Client: My target is a YwpF family protein from Bacillaceae: MKTFKLVALEIKLSNSTNEDYHSLELIDGLIINKETEENRWIIEALLPNASLPYFEEIFKQNEPLKLHATISKTSNDPANFTANIINITTMERQFSVLLEGMLTGRRILSPEMILKNLIEQGLSGHTLLQEFTHRLHEKRKTRSAFK

My starting design is a 94-residue minibinder: DEEEEDEDFDLRDIKKFLKEAEKLLDKLAKSFNSEEFEKYSSKINRILQVLYYLLKDSGNSSGNSDYKALKKIFLEIVKLYKEKMKKIAKKFDN

Backbone model:
Amino acid sequence: MKTFKLVALEIKLSNSTNEDYHSLELIDGLIINKETEENRWIIEALLPNASLPYFEEIFKQNEPLKLHATISKTSNDPANFTANIINITTMERQFSVLLEGMLTGRRILSPEMILKNLIEQGLSGHTLLQEFTHRLHEKRKTRSAFK
Amino acid sequence: DEEEEDEDFDLRDIKKFLKEAEKLLDKLAKSFNSEEFEKYSSKINRILQVLYYLLKDSGNSSGNSDYKALKKIFLEIVKLYKEKMKKIAKKFDN
Repeated sequence: MKTFKLVALEIKLSNSTNEDYHSLELIDGLIINKETEENRWIIEALLPNASLPYFEEIFKQNEPLKLHATISKTSNDPANFTANIINITTMERQFSVLLEGMLTGRRILSPEMILKNLIEQGLSGHTLLQEFTHRLHEKRKTRSAFK
Repeated sequence: DEEEEDEDFDLRDIKKFLKEAEKLLDKLAKSFNSEEFEKYSSKINRILQVLYYLLKDSGNSSGNSDYKALKKIFLEIVKLYKEKMKKIAKKFDN
């Protein structure tokens, strides 16, 4: 389990004909990668009460939310999530929303998909094997460095 | 340096959150004004929400005695927090 600071959060509004994301006035936030099969993340956001009715409606309807979450540093590219609201805790001037969801903008290429892509690029024979092995080795390095 | 593949929750993080919640509960009890009260109650609410989810999502059928002990401590903290919030909220709402 790895815990990160949530530094920015955007949501897709339910008026889906516009694919625009709305930036939230994030007071503070926390994001947790549970590190179980890379399929579960917890997002906690502290927000001013102005947006509370919107989140309460989504929670009541049990609707999934599409999110862009900026993790650790404001300079990082946002990660895409689809998440559900688990709980809302209301306070005097602000509320905390807890979400659980899946990373949707991250491509986790299986070895089969890596091989398929290399074949589609026209690679074959020894060259294909060489590049496939190299890509698998690079994939291991990237995962180790990410921890 | 030994790699063991265990599907476990990181009990260290849960314990860290519990300790922080207890610390904040002490600070809340010592609050002198509404600004301090709001600051500490906000932090406690957020931590308790995360703890609730982590302890609920711990594979509640695991039978792990460490999780049972942490759940018990969590529930005690929630009870104490609710009692303090009721007392202090009456002071500021009136």

What is the site like?

Consultant: It is mostly strand surface, mixing hydrophobic target residues such as Ile32, Leu46 and Leu98 with acidic Asp28 and Glu44, and bordered by loops carrying Met1 and Met91. The binder's second helix supplies most of the starting contacts. Every structure here, and every verdict on binding, is computed rather than measured.

Client: In the binder's second helix, Val50 only grazes target Leu30, Ile32, Glu44 and Leu98. Should I expect Val50→Ile to boost binding?

Consultant: Yes, a boost is likely. Ile50 settles against target Ile32, and its extra carbon probably helps fill a gap. This mutant becomes the running best.

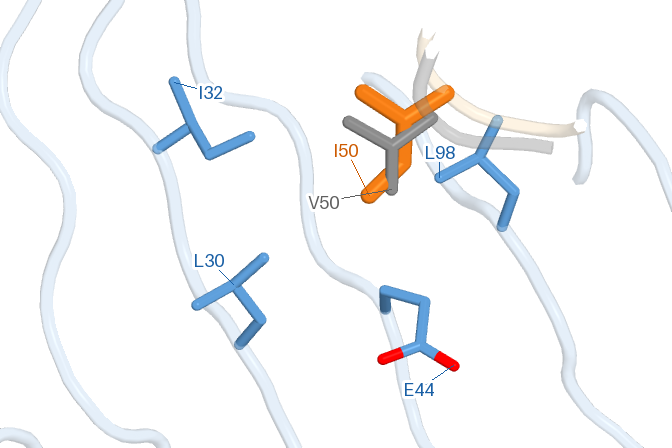
Val50→Ile near target Leu30, Ile32, Glu44 and Leu98, with the old side chain gray, the new one orange and target residues blue. In every panel, a dashed line is a polar contact in that particular model; the text counts only contacts that most of the models share.

Client: In that helix, Glu38 forms a salt bridge with target Arg93, near Glu92. Gln49 hydrogen-bonds to target Asn87, Thr89 and Ser96 and lies against Leu98. Is Glu38→Asp with Gln49→Arg likely to strengthen binding?

Consultant: No, it probably weakens it greatly, and no reliable complex emerges. Aspartate may fall short of Arg93, or arginine may not fit glutamine's hydrogen bonds. I can't separate the two.

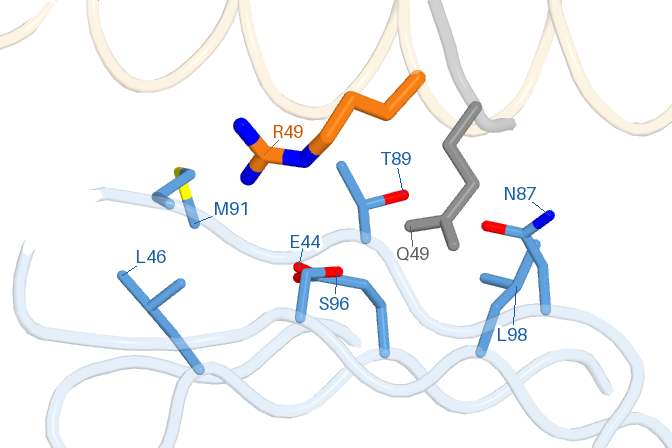
Gln49→Arg amid target Asn87, Thr89, Ser96 and Leu98.

Client: Binder Arg46 forms salt bridges with target Asp28 and Glu44 and rests on the target's Leu46. Does Arg46→Ser leave binding intact?

Consultant: No, it severely impairs predicted binding, leaving the binder's placement uncertain. Serine presumably lacks both the reach and the positive charge this acidic patch calls for.

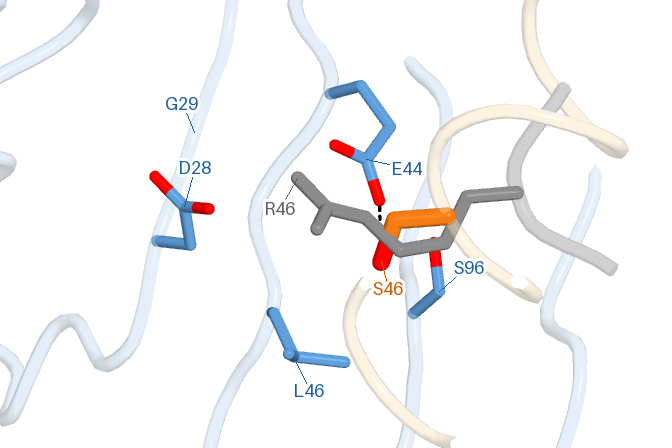
Arg46→Ser beside target Asp28, Glu44 and Leu46.

Client: A turn earlier, binder Ser42 hydrogen-bonds to target Gln94. Is it true that Ser42→Trp would leave binding unaffected?

Consultant: No, predicted binding would drop steeply, with no dependable pose to inspect. Tryptophan removes the hydroxyl and is probably too bulky here.

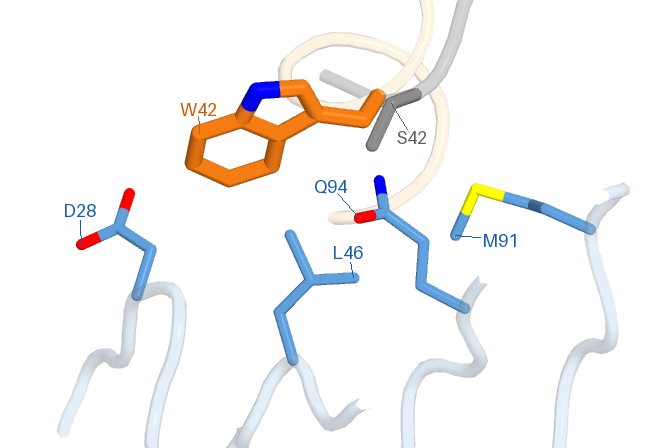
Ser42→Trp near target Leu46, Met91 and Gln94.

Client: Phe9, in the binder's first helix, touches target Met1, Lys34 and Thr36, while Gln49 has its hydrogen bonds. Quick sanity check on Phe9→Arg with Gln49→Leu: gain, loss, or wash?

Consultant: A large predicted loss, without a credible docked structure. Leucine's side chain cannot hydrogen-bond, and arginine might repel target Lys34. Either edit could be responsible.

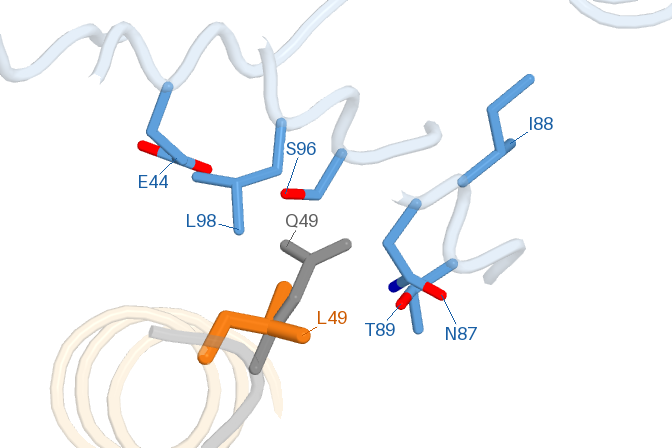
Gln49→Leu among target Asn87, Thr89, Ser96 and Leu98.

Client: Back to Ser42 and its bond to target Gln94. Tell me whether Ser42→Thr affects how the binder binds.

Consultant: It seems to: predicted binding improves greatly. Thr42 keeps the hydrogen bond and adds contact with target Leu46 and Met91. There appears to be room for a methyl group, though not for tryptophan's rings. Binder Asp57 loses its salt bridge to target Lys34, but also moves away from the like-charged Glu100. This is now the running best.

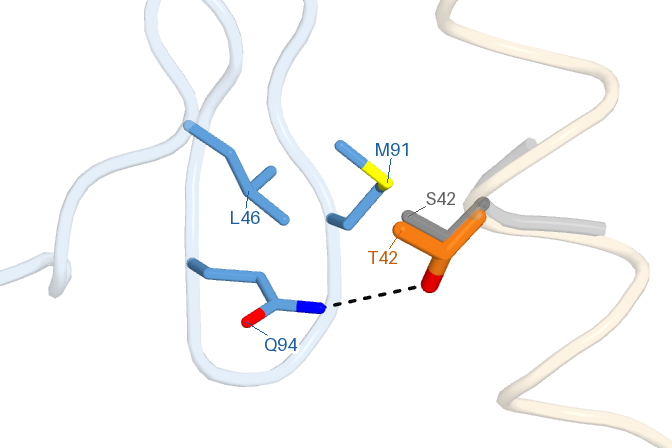
Ser42→Thr with target Leu46, Met91 and Gln94.

Client: Tyr52, also in the second helix, has no lasting contact with the target. Should I expect Tyr52→Asn to boost binding?

Consultant: Yes, a boost is likely, and the edit joins the running best. Asn52 makes no steady contact either, and binder Asp57 ends up near the like-charged target Glu37, so the contacts don't explain the gain.

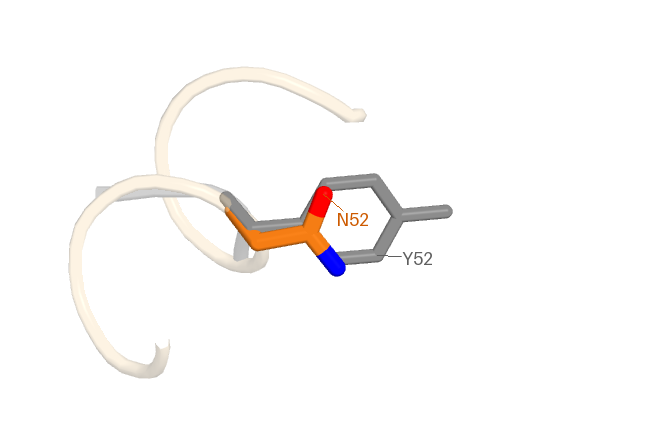
Tyr52→Asn, with no target residue close enough to draw.

Client: Binder Glu38 pairs with target Arg93, and binder Arg46 with target Asp28 and Glu44. Is Glu38→Phe with Arg46→Leu likely to strengthen binding?

Consultant: No, it probably weakens it drastically, and the complex can't be modelled with confidence. Neither replacement can form salt bridges. Losing Arg46 may be enough, given the serine mutant, so this says little about Glu38.

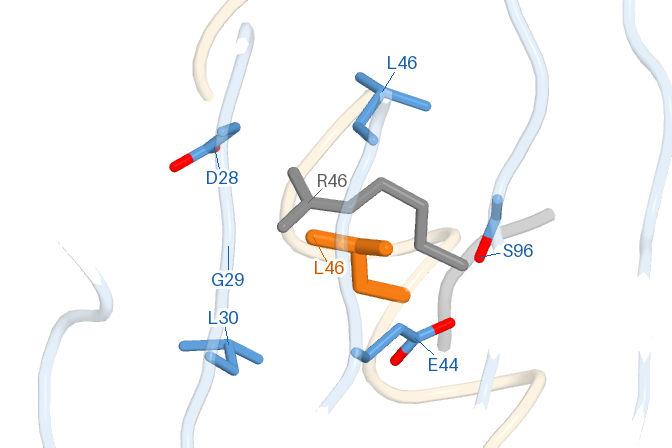
Arg46→Leu facing target Asp28, Glu44 and Leu46.

Client: In the running best, Gln49 bonds to target Asn87, Thr89 and Ser96, including the backbone of Thr89. Does Gln49→Tyr alone leave binding intact?

Consultant: No, it badly impairs modelled binding, and no trustworthy pose results. A large, rigid ring with one hydroxyl probably cannot stand in for an amide that both donates and accepts hydrogen bonds.

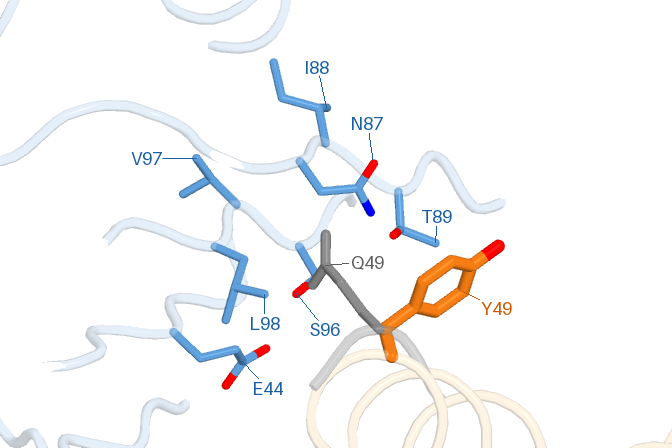
Gln49→Tyr beside target Asn87, Thr89, Ser96 and Leu98.

Client: Asp6, in a loop near the binder's start, makes no steady target contact. Is it true that Asp6→Glu would leave binding unaffected?

Consultant: Yes, essentially unaffected in the prediction. Glu6 keeps the charge and likewise finds no partner, so the running best retains Asp6.

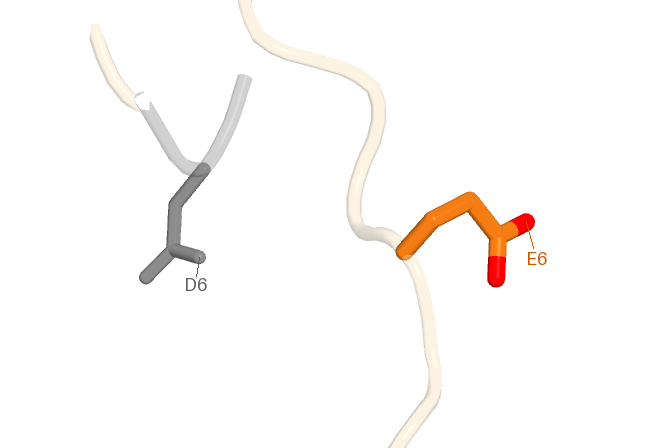
Asp6→Glu, with the old binder laid onto the new pose and no target residue near enough to draw.

Client: Binder Ile50 now leans on target Glu44. Quick sanity check on Ile50→Arg: gain, loss, or wash?

Consultant: A heavy predicted loss, with no convincing placement of the binder. Despite Glu44, the surroundings are largely hydrophobic, with target Leu30, Ile32 and Leu98 nearby. They probably accommodate valine or isoleucine much more readily than a long, charged side chain.

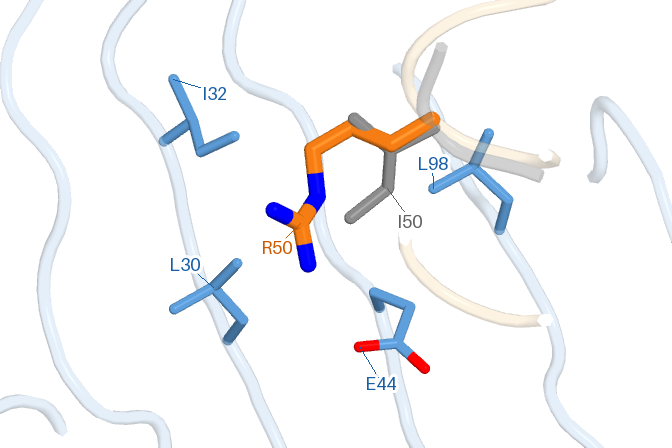
Ile50→Arg among target Leu30, Ile32, Glu44 and Leu98.

Client: Take Gln49 again, with its bonds to target Asn87, Thr89 and Ser96. Tell me whether Gln49→Gly affects binding.

Consultant: It seems to: predicted binding weakens, though less than with tyrosine. Gly49 loses the hydrogen bonds and only brushes target Leu98. An empty space is apparently less disruptive than an ill-fitting side chain.

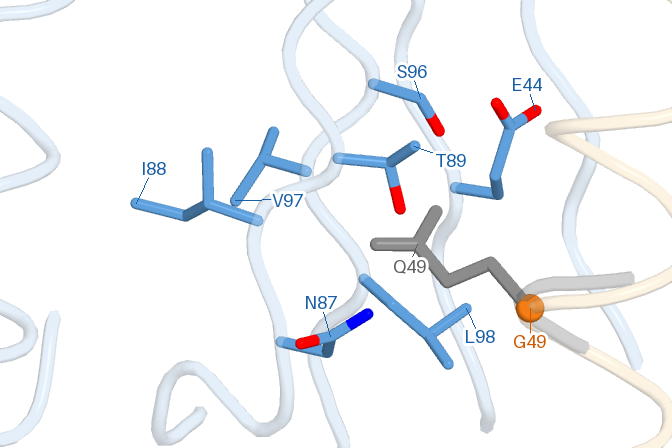
Gln49→Gly near target Asn87, Thr89, Ser96 and Leu98.

Client: In the second helix, Asn45 touches target Met91, and Leu54 just reaches target Ile42. Should I expect Asn45→Glu with Leu54→Phe to boost binding?

Consultant: No, expect no real change. Glu45 lies against target Thr89 and Met91, and Phe54 against Met1 and Lys34. The added contacts may be worth little, or the edits may offset each other. Neither is kept.

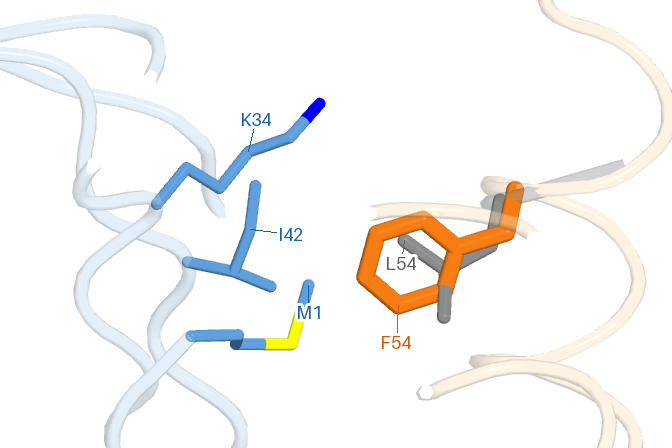
Leu54→Phe with target Met1, Lys34 and Ile42.

Client: In the first helix, Phe9 now rests on target Met1, which Asp13 only skims. Is Phe9→Ser with Asp13→Leu likely to strengthen binding?

Consultant: Yes, likely. Ser9 hydrogen-bonds to the backbone of target Met1, and Leu13 nestles against Met1, Thr3 and Ile32. Binder Asp10 also meets Met1, and Asp57 leaves target Glu37. Leucine plausibly suits this mostly nonpolar patch better than aspartate, but neither edit can be credited alone. Both enter the running best.

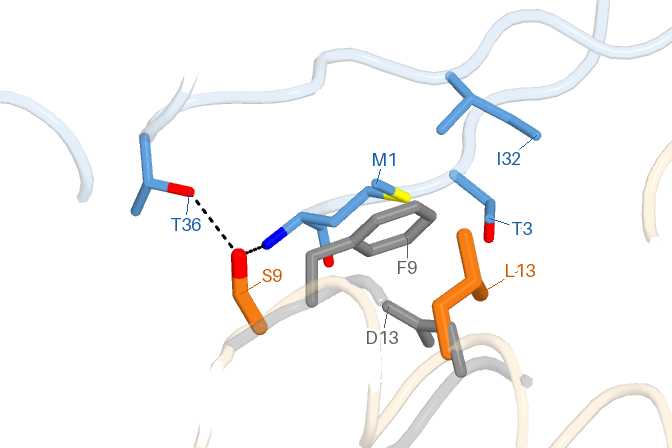
Phe9→Ser and Asp13→Leu near target Met1, Thr3, Ile32 and Thr36.

Client: Ser34, in the binder's second helix, has no persistent target contact. Does Ser34→Lys leave binding intact?

Consultant: Yes, predicted binding is essentially untouched. The lysine makes only glancing contact with target Glu92, probably too little for the opposite charges to matter. Binder Tyr53 also gains packing against target Glu100, but the running best stays as it is.

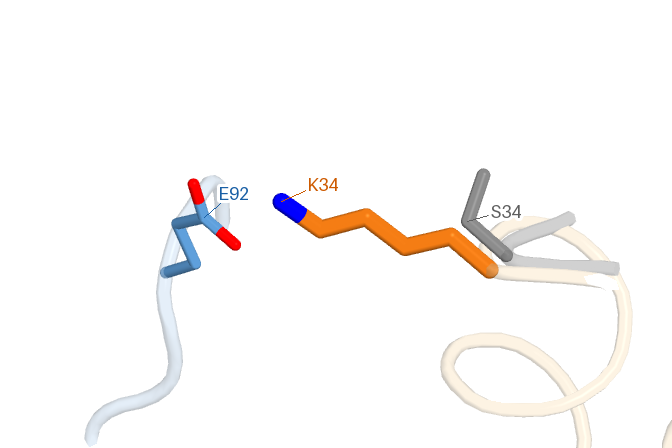
Ser34→Lys on the binder, near target Glu92.

Client: Phe17, in the first helix, sits against target Leu30 and Ile32. Is it true that Phe17→Val would leave binding unaffected?

Consultant: No, predicted binding would drop. Val17 has no steady contact with the target. It may be too small for this space, and it is also a poorer helix former.

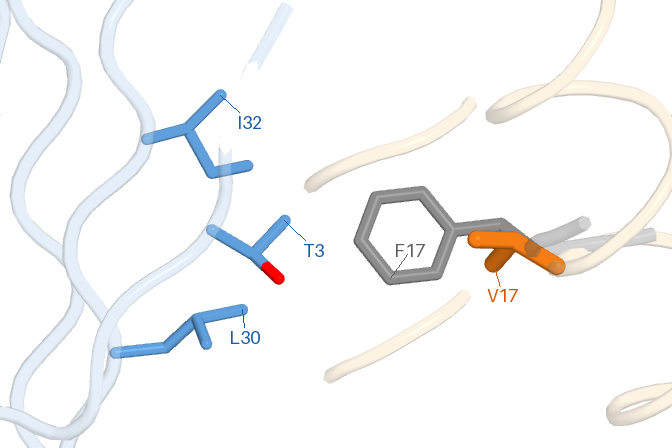
Phe17→Val opposite target Thr3, Leu30 and Ile32.

Client: Starting again from Phe17 against target Leu30 and Ile32, a quick sanity check on Phe17→Met: gain, loss, or wash?

Consultant: A predicted wash, so Phe17 stays. Met17 also lacks steady target contact, while binder Tyr53 gains packing against target Glu100. Losing the ring's contacts therefore can't by itself explain valine's decline. Methionine may better preserve the binder's helix or its internal packing.

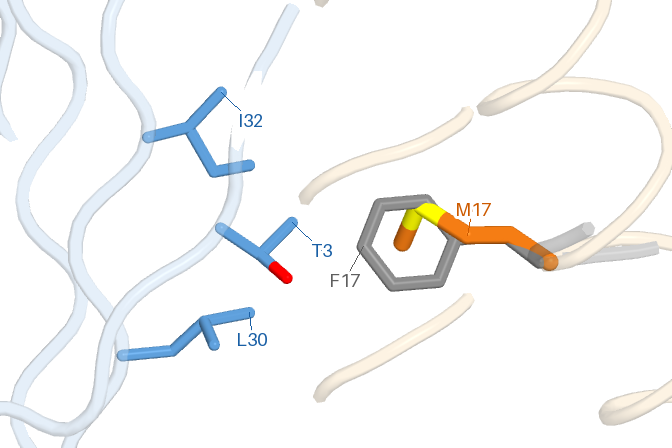
Phe17→Met opposite target Thr3, Leu30 and Ile32.

Client: Which design is best overall?

Consultant: The one carrying Phe9→Ser, Asp13→Leu, Ser42→Thr, Val50→Ile and Tyr52→Asn. It is predicted to bind far better than the start, with a confidently modelled interface.

Its sequence is: DEEEEDEDSDLRLIKKFLKEAEKLLDKLAKSFNSEEFEKYSTKINRILQILNYLLKDSGNSSGNSDYKALKKIFLEIVKLYKEKMKKIAKKFDN

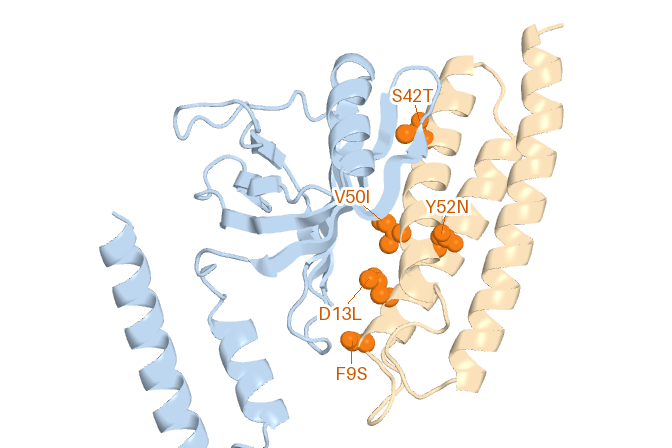
The final complex, with the target pale blue, the binder pale orange and the side chains that differ from the start as orange spheres.

Client: So what does this target want from a binder?

Consultant: The predictions favor a helix laid across its strands, with two firm polar anchors. These are arginine at binder position 46, for target Asp28 and Glu44, and glutamine at 49, for Asn87, Thr89 and Ser96. Beside them, position 42 does best with threonine, which bonds to target Gln94 while touching Leu46 and Met91. Position 50 favors a compact hydrophobe, isoleucine over valine.

Binder Tyr53 covers target Ile42, Ile86 and Leu98 and bonds to Glu100, while binder Glu38 pairs with target Arg93, though neither is changed in isolation. On the first helix, the predictions favor Ser9 and Leu13 together around target Met1, and phenylalanine or methionine at 17. Asparagine at 52 is favored for unclear reasons.

They argue against replacing either anchor, and against great bulk at 42, arginine at 50 or valine at 17. The edits at peripheral positions 6 and 34 bring no predicted benefit.